# Designing a minibinder against a DUF3168 domain protein

A protein surface that mixes oily and polar groups poses two chemical problems at once. A binder must cover the hydrophobic side chains without crowding them, and it must compensate any polar group that it separates from water. The site considered here, on a DUF3168 domain-containing protein from a Desulfurellales bacterium, combined aromatic and aliphatic residues on β-strands with nearby amides and carboxylates. No binder was made or tested, and all structures and binding effects were computed.

Target sequence: MADSKRKTILNYIRDTTLGNISVANGYAQDIEIVERGVRPFDSLGDGDLPALFIGKTVEKRNNITHNQYRAVLTVFLVGFVDARDSVSAQEAMDDLIADATHALETDRLLGGNAKHLEIKNIITDDGNLAPRAGFVMEVDISYVTEGVTP

Starting 74-residue binder: SDDAVKIIVSLDKKNVITIIASNKKNLAKAHMALIIVENKIRKALKKKGIKVKKTETFIDKDGNLAASLKLDDN

Folding the sequences together gives this model.
């Protein structure tokens, strides 16, 4: 059975979009963990950071025709970093936000599976996770699918 | 507009802590607040020697981000 378009989009984000973030590919940092689902923050060890998670998703659908749906998939990307101190962690968080943004904007069509991608919102922890830092990025992805499968 | 995230924390008779984070205009802000509050609760539980057996994160019936922490029954 072939994967749904929703699953294909989420796998592309995990494996290609976020999976290509590395110093070797011209980004600011290498990522230790890229996963679907958010681990509890206190379960992350020193060797797990920087980490990027594809968190909760929300999807709305509208008919285009009787056989086609437009879906808007909202994805919450969650990133965590650490560094020597809280100030360095905030700067590393800014770099991770920039890397995630760059990665998403490199292929907004997500391998041809999406019609549109928009970064809607970025919220940082403002020091509340010290000595680590983190952010949540809200991303809207629109795609078209047929009939009974998203 | 109002940017505050409303946090409701409850403990039921089944030893489940539920954290509800709501901000209908900014779900990303609600999500971050949920992460921060959950982390604070987990640290407090750890200091008291209370183990968390199971965690779920979900969208509640009103569309709010929520987490449930099932505590050890000891």
């Amino acid at each position: 059975m072939a994967d749904s378009k929703r699953k294909t989009i989420l796998n592309y984000i995990r494996d290609t979009t976020l999976g290509n973030i590395s110093v070797a590919n011209g980004y600011a940092q290498d990522i230790e963990i890229v996963e679907r689902g958010v681990r509890p923050f206190d379960s992350l060890g020193d060797g797990d950071l920087p980490a990027l998670f594809i968190g909760k998703t929300v999807e709305k659908r509208n008919n285009i025709t009787h056989n086609q749906y437009r879906a808007v998939l909202t994805v919450f990307l969650v990133g965590f970093v650490d560094a020597r101190d809280s100030v360095s962690a905030q700067e590393a968080m800014d770099d991770l936000i920039a890397d995630a943004t760059h990665a998403l904007e490199t292929d907004r069509l997500l391998g041809g599976n999406a019609k549109h991608l928009e970064i809607k919102n970025i919220i940082t922890d403002d020091g509340n996770l010290a000595p680590r830092a983190g952010f949540v990025m809200e991303v809207d992805i629109s795609y078209v699918t047929e009939g009974v499968t998203p | 507009s109002d940017d505050a995230v409303k946090i409701i924390v409850s403990l039921d008779k089944k030893n489940v802590i539920t954290i509800i984070a709501s901000n209908k205009k900014n779900l990303a802000k609600a999500h971050m607040a949920l992460i921060i509050v959950e982390n604070k609760i987990r640290k407090a539980l750890k200091k008291k020697g209370i183990k968390v057996k199971k965690t779920e994160t979900f969208i509640d019936k009103d569309g709010n981000l929520a987490a449930s922490l099932k505590l050890d029954d000891n």

In the starting model, the binder's first helix lay across the site. Its L27, A28 and H31 met target F76, while M32 and I35 covered neighboring strand residues. Binder N26 formed a hydrogen bond with target N121, and binder K46 formed a salt bridge with target D42. Each step was compared with the parent sequence, meaning the best design up to that point.

## Step 1: A28F

The predicted grip of the A28F variant on the target loosened sharply. Binder A28, in helix 1, had rested its methyl group against target F76. With phenylalanine there, the complex could not be modelled reliably. The ring probably needed more room than the site offered, and the parent sequence was kept.

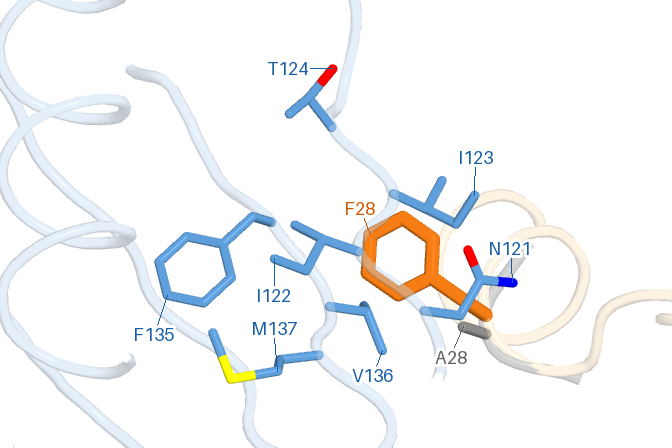
A28F laid onto the parent's pose near target I123, F135 and V136, with the old side chain gray, the new one orange and target residues blue. These views use one predicted model apiece and draw its polar contacts as dashes; the text counts only contacts that most of the models share.

## Step 2: N26M+K46Y

Predicted affinity for the N26M+K46Y variant went down. In a binder loop, methionine replaced the hydrogen bond to target N121 with nonpolar contact against N121 and I123. In helix 1, tyrosine gave up the salt bridge to target D42 and found no stable partner. Neither substitution could be blamed individually, and both were discarded.

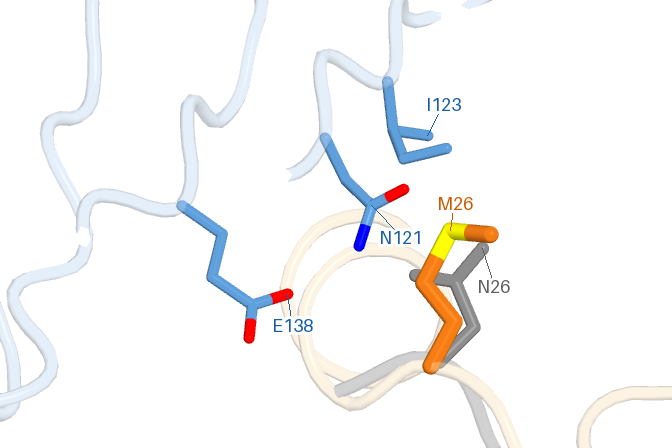
N26M with target N121, I123 and E138.

## Step 3: M32Q

The binder bearing M32Q was predicted to underperform the parent sequence by a wide margin. Binder M32 had reached from helix 1 across target I123, T124, D125, F135 and V136, whereas the variant had no trustworthy placement. Glutamine has a similar length, so the likely cost was burying its polar amide in a largely hydrophobic patch. Methionine stayed.

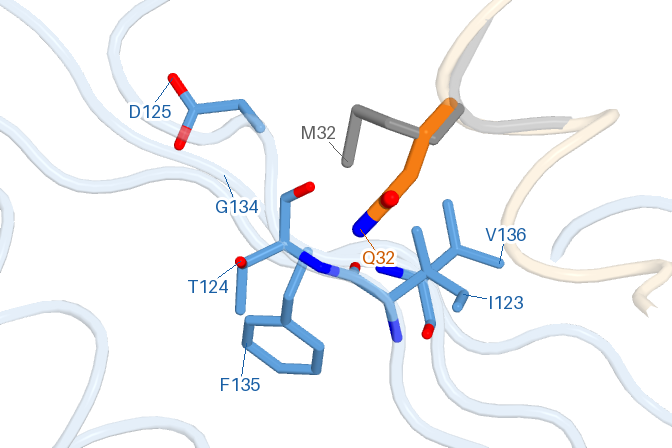
M32Q laid onto the parent's pose, with target I123, D125, F135 and V136.

## Step 4: K46A

The modelled grip of the K46A variant neither tightened nor loosened. Alanine removed the salt bridge to target D42 and made no lasting contact of its own. Exposed ion pairs often contribute little because water solvates the separated charges well, which may have applied here. The parent sequence was unchanged.

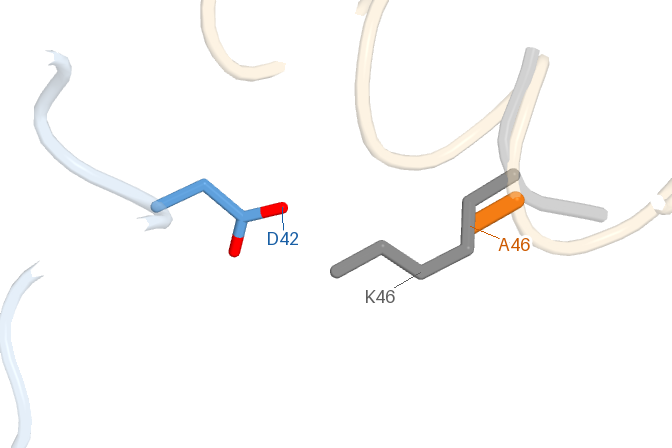
K46A with target D42.

## Step 5: N26V

Predicted affinity for the N26V variant stayed about the same. Valine lost the hydrogen bond to target N121 and lay against N121 and I123 instead, but was not adopted. Since each polar contact removed in step 2 had now proved individually dispensable, that earlier decline may have reflected the larger replacements or their combination.

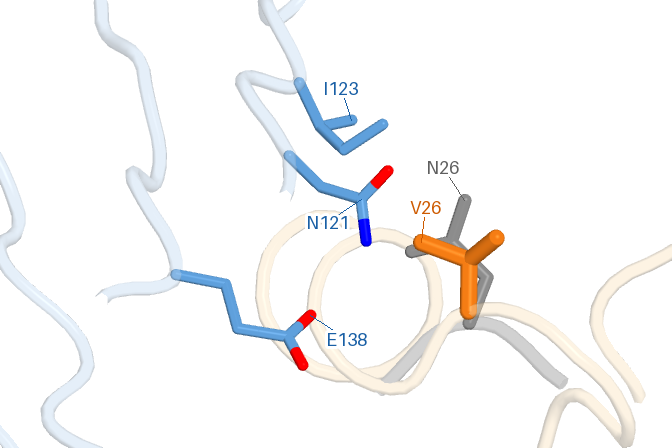
N26V with target N121, I123 and E138.

## Step 6: M32H

The binder bearing M32H fell far below the parent sequence in the predictions. The broad contact of methionine with the target patch around I123 and V136 gave way to an uncertain binding arrangement. Histidine is rigid and, like glutamine, polar, so both results suggested a need for a flexible, nonpolar side chain. M32 was retained.

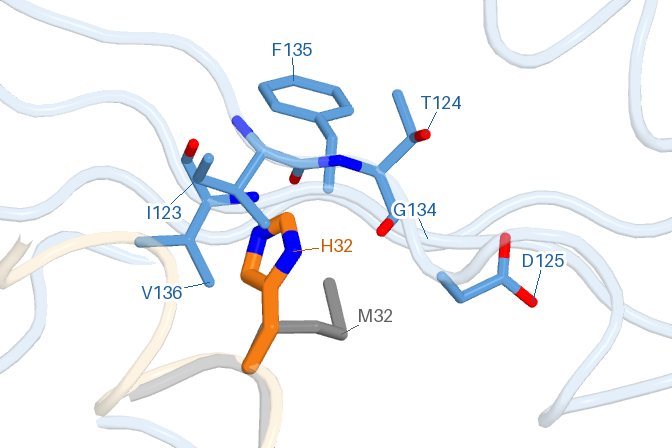
M32H laid onto the parent's pose, with target I123, D125, F135 and V136.

## Step 7: L27F+A28Y

The computed grip of the L27F+A28Y variant loosened greatly. Both original helix residues had touched target F76, and with aromatic rings in their places no dependable complex emerged. Crowding at binder position 28 would agree with step 1, although the effect of L27F could not be separated. Neither was kept.

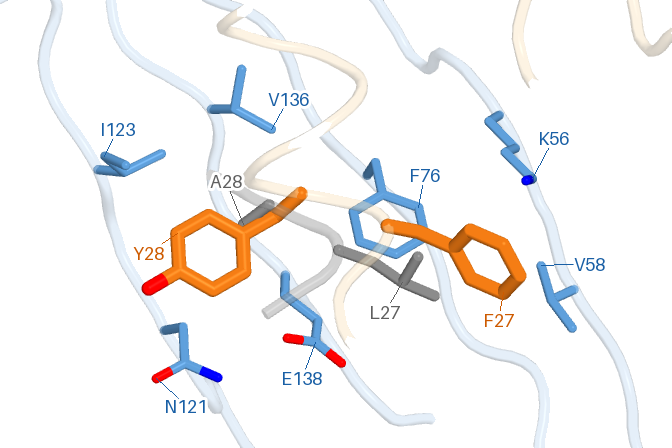
L27F+A28Y with target residues including F76, I123 and V136.

## Step 8: G63L

Predicted affinity for the G63L variant went up. Binder G63, in strand 4, had no side chain and no persistent contact with the target. Leucine reached target V58, apparently extending the hydrophobic interface beyond the area covered by the helix. This variant became the parent sequence.

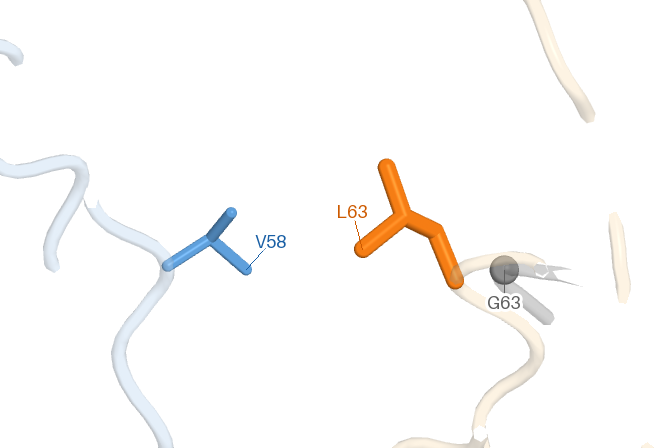
G63L with target V58.

## Step 9: H31L+K40R

The binder bearing H31L+K40R was predicted to outperform the parent sequence. Leucine preserved the contacts of histidine with target F76 and V136 while presenting a wholly nonpolar surface to them. Farther along helix 1, lysine had only grazed target N128, whereas arginine formed a hydrogen bond with it. Either change could have supplied the gain, and both were carried forward.

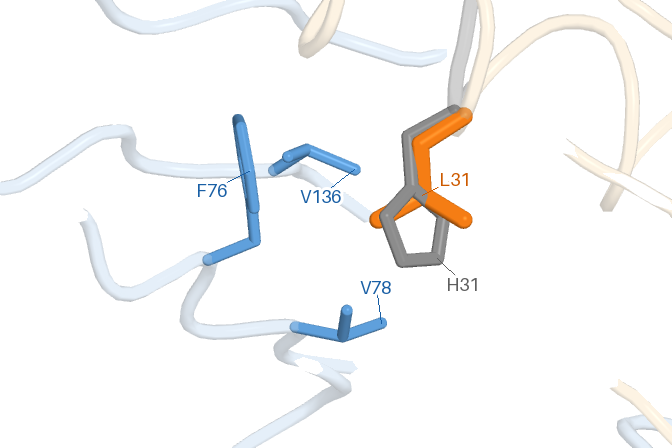
H31L with target F76, V78 and V136.

## Step 10: L31V+R42K

The modelled grip of the L31V+R42K variant loosened. Valine still touched target F76 and V136, but it is shorter than leucine and less favorable in a helix. Lysine maintained the salt bridge that binder R42 made with target D42, yet lost contact with target P40. Binder E38 also came close to target D42, bringing like charges together. Any of these could have contributed, and the pair was rejected.

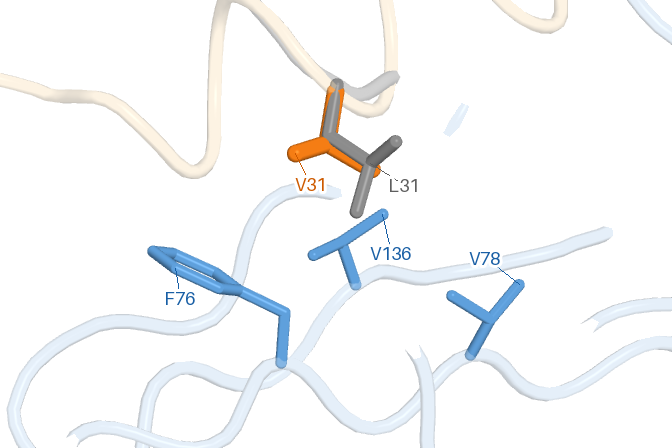
L31V with target F76, V78 and V136.

## Step 11: A28G

Predicted affinity for the A28G variant went down. Without the methyl group that had met target F76, the residue only brushed F76, I123 and V136, and the hydrogen bond from binder N26 to target N121 disappeared. Glycine probably underfilled the space that aromatic rings had overfilled, and it may also have weakened the helix. Alanine remained.

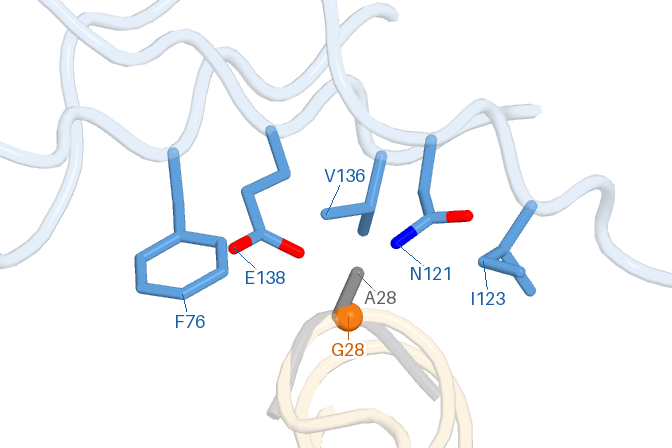
A28G with target F76, I123 and V136.

## Step 12: K46R

The binder bearing K46R was predicted to perform like the parent sequence. In this background, binder K46 made only marginal contact with target D42, and arginine restored a salt bridge. Gaining that interaction mattered as little as losing it had in step 4, so lysine stayed.

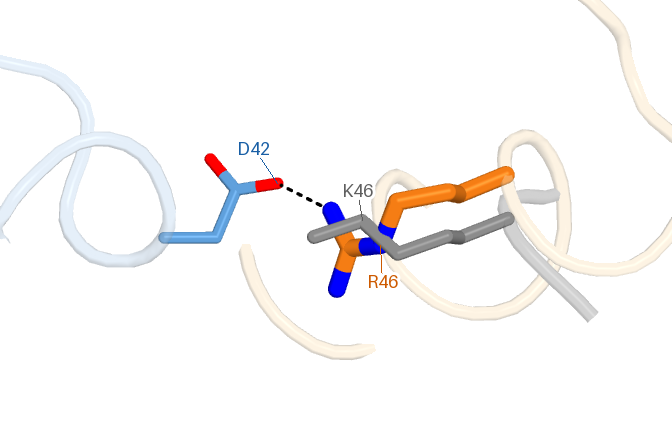
K46R with target D42.

## Step 13: L65M

The predicted grip of the L65M variant tightened. Binder L65, in strand 4, had not engaged the target consistently, but methionine reached target F76. Binder I59, in strand 3, also gained contact with target V58. The longer, unbranched side chain may have helped the binder's sheet settle against this hydrophobic surface. The variant became the parent sequence.

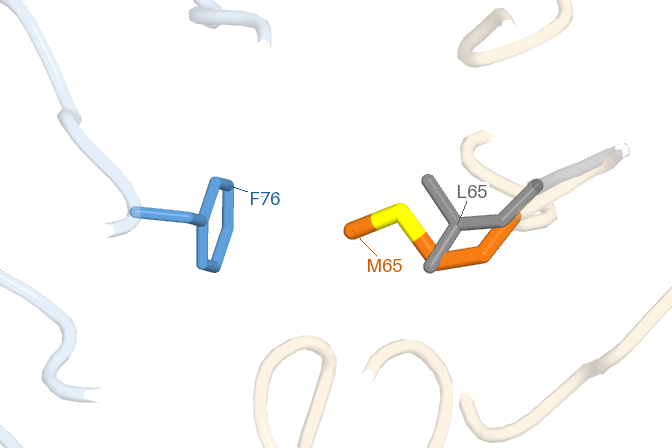
L65M with target F76.

## Step 14: E38M

Predicted affinity for the E38M variant was essentially unchanged. Binder E38, in helix 1, had only skimmed target P40, and methionine made no sustained contact. Added hydrophobicity seemed to offer little without a surface to cover, and it was not retained.

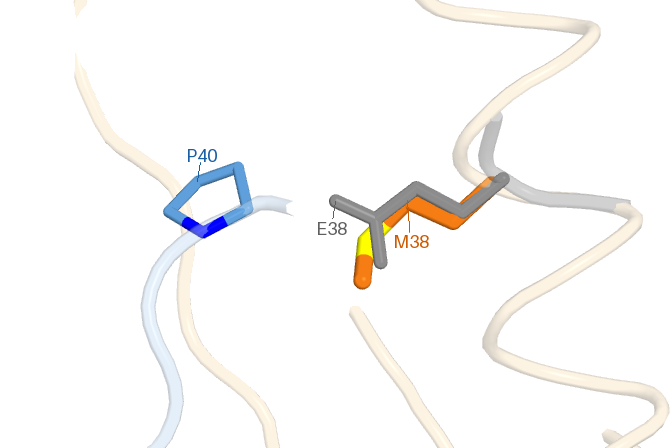
E38M with target P40.

## Step 15: A66V

The binder bearing A66V roughly matched the parent sequence in the predictions. Neither alanine nor valine at this strand 4 position held a contact with the target. Valine generally suits β-strands, but that preference brought no evident benefit, and A66 stayed.

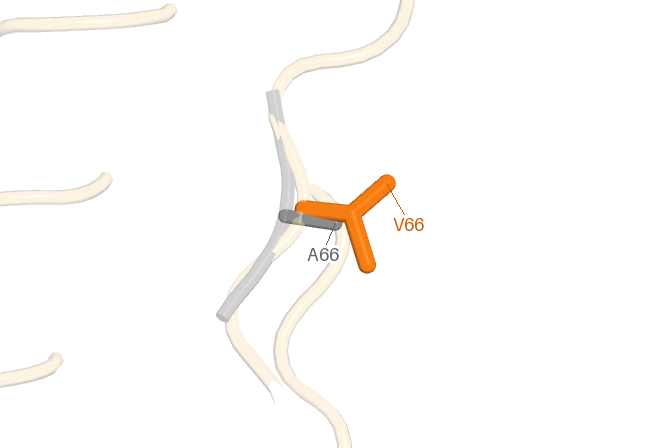
A66V, with no target residue close enough to be drawn.

## Step 16: K46R+T57M

The computed grip of the K46R+T57M variant neither tightened nor loosened. Arginine again turned a weak contact with target D42 into a salt bridge. In binder strand 3, methionine exchanged the glancing contact of threonine with target K56 for contact with target V38. These additions gave no net advantage and were left out.

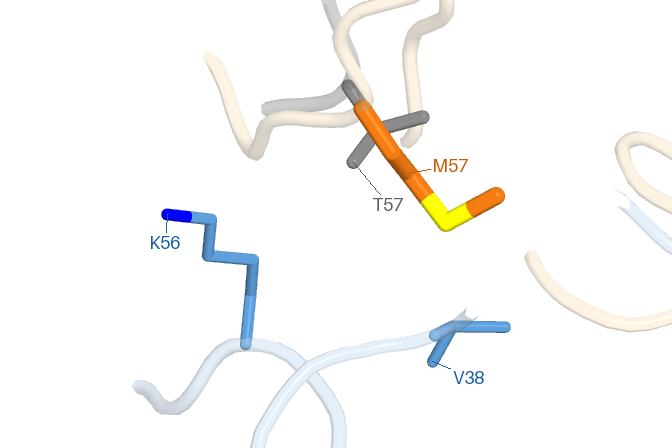
T57M with target V38 and K56.

## Step 17: D72E

Predicted affinity for the D72E variant stayed about the same. The substitution lengthened an acidic side chain in a loop near the binder's C-terminus, where neither residue engaged the target. The parent sequence was kept.

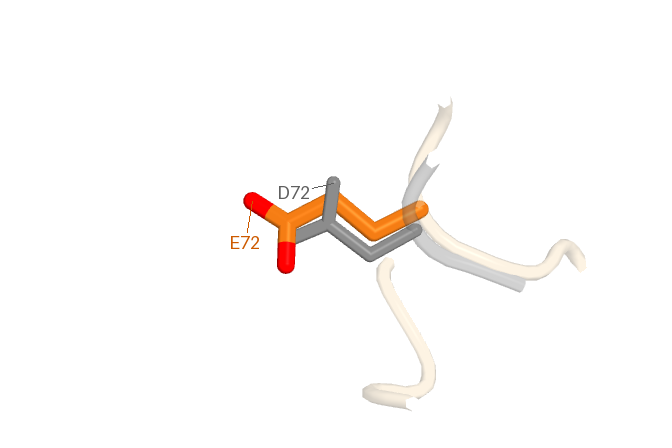
D72E, with no target residue within drawing range.

## Step 18: T57M

The binder bearing T57M alone was predicted to perform like the parent sequence. Methionine once more lay against target V38, where threonine had lightly touched target K56. The contacts did not explain why this hydrophobic addition brought no gain, and it was not adopted.

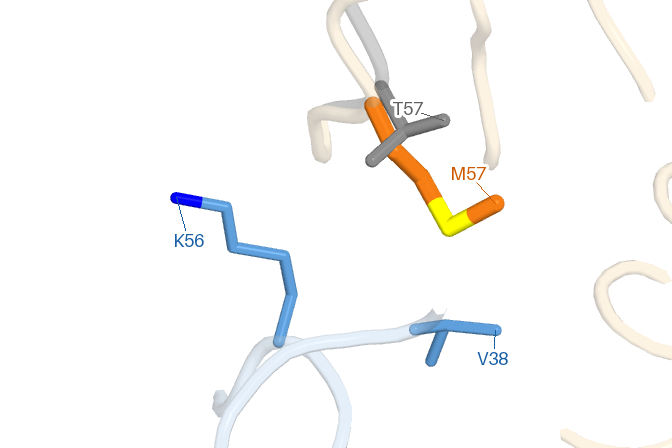
T57M with target V38 and K56.

## The resulting design

The best design was the one reached in step 13, carrying H31L+K40R+G63L+L65M. It was predicted to bind far better than the starting sequence, and its interface was modelled with confidence.

Final sequence: SDDAVKIIVSLDKKNVITIIASNKKNLAKALMALIIVENRIRKALKKKGIKVKKTETFIDKDLNMAASLKLDDN

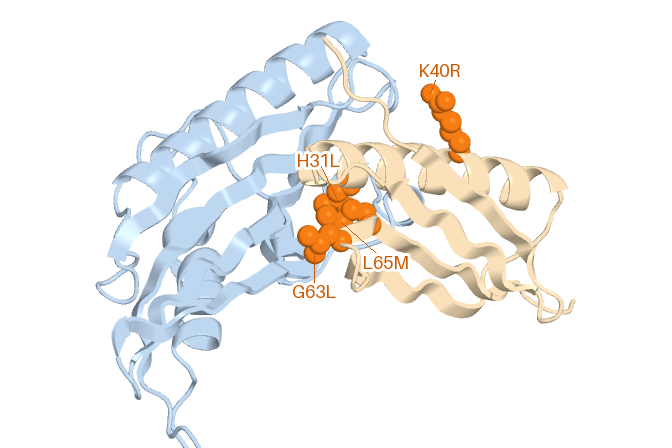
The whole final complex, with the target pale blue, the binder pale orange and the side chains that differ from the start as orange spheres.

## What the target asks of a binder

The predictions favored a closely fitted hydrophobic core on binder helix 1. Position 28 did best with alanine, near target F76, I123 and V136, and position 32 with methionine, spanning the patch from target I123 to V136. Leucine at binder position 31, against target F76 and V136, and arginine at position 40, hydrogen-bonded to target N128, were favored as a pair. Binder L27, K29, I35, I36, N39 and R42 also lined the interface, although their individual contributions were not isolated.

The predictions also favored nonpolar side chains reaching from the binder's sheet, with leucine at position 63 against target V58 and methionine at position 65 against target F76. Binder I59 joined them in covering this surface.

The substitutions to avoid, on this computed evidence, were aromatic rings or glycine at binder position 28, polar residues at position 32, and the combinations N26M+K46Y and L31V+R42K. A salt bridge from position 46, methionine at 38 or 57, and conservative changes at 66 or 72 offered little. The modelled gains came chiefly with better coverage of the target surface around F76 and V58.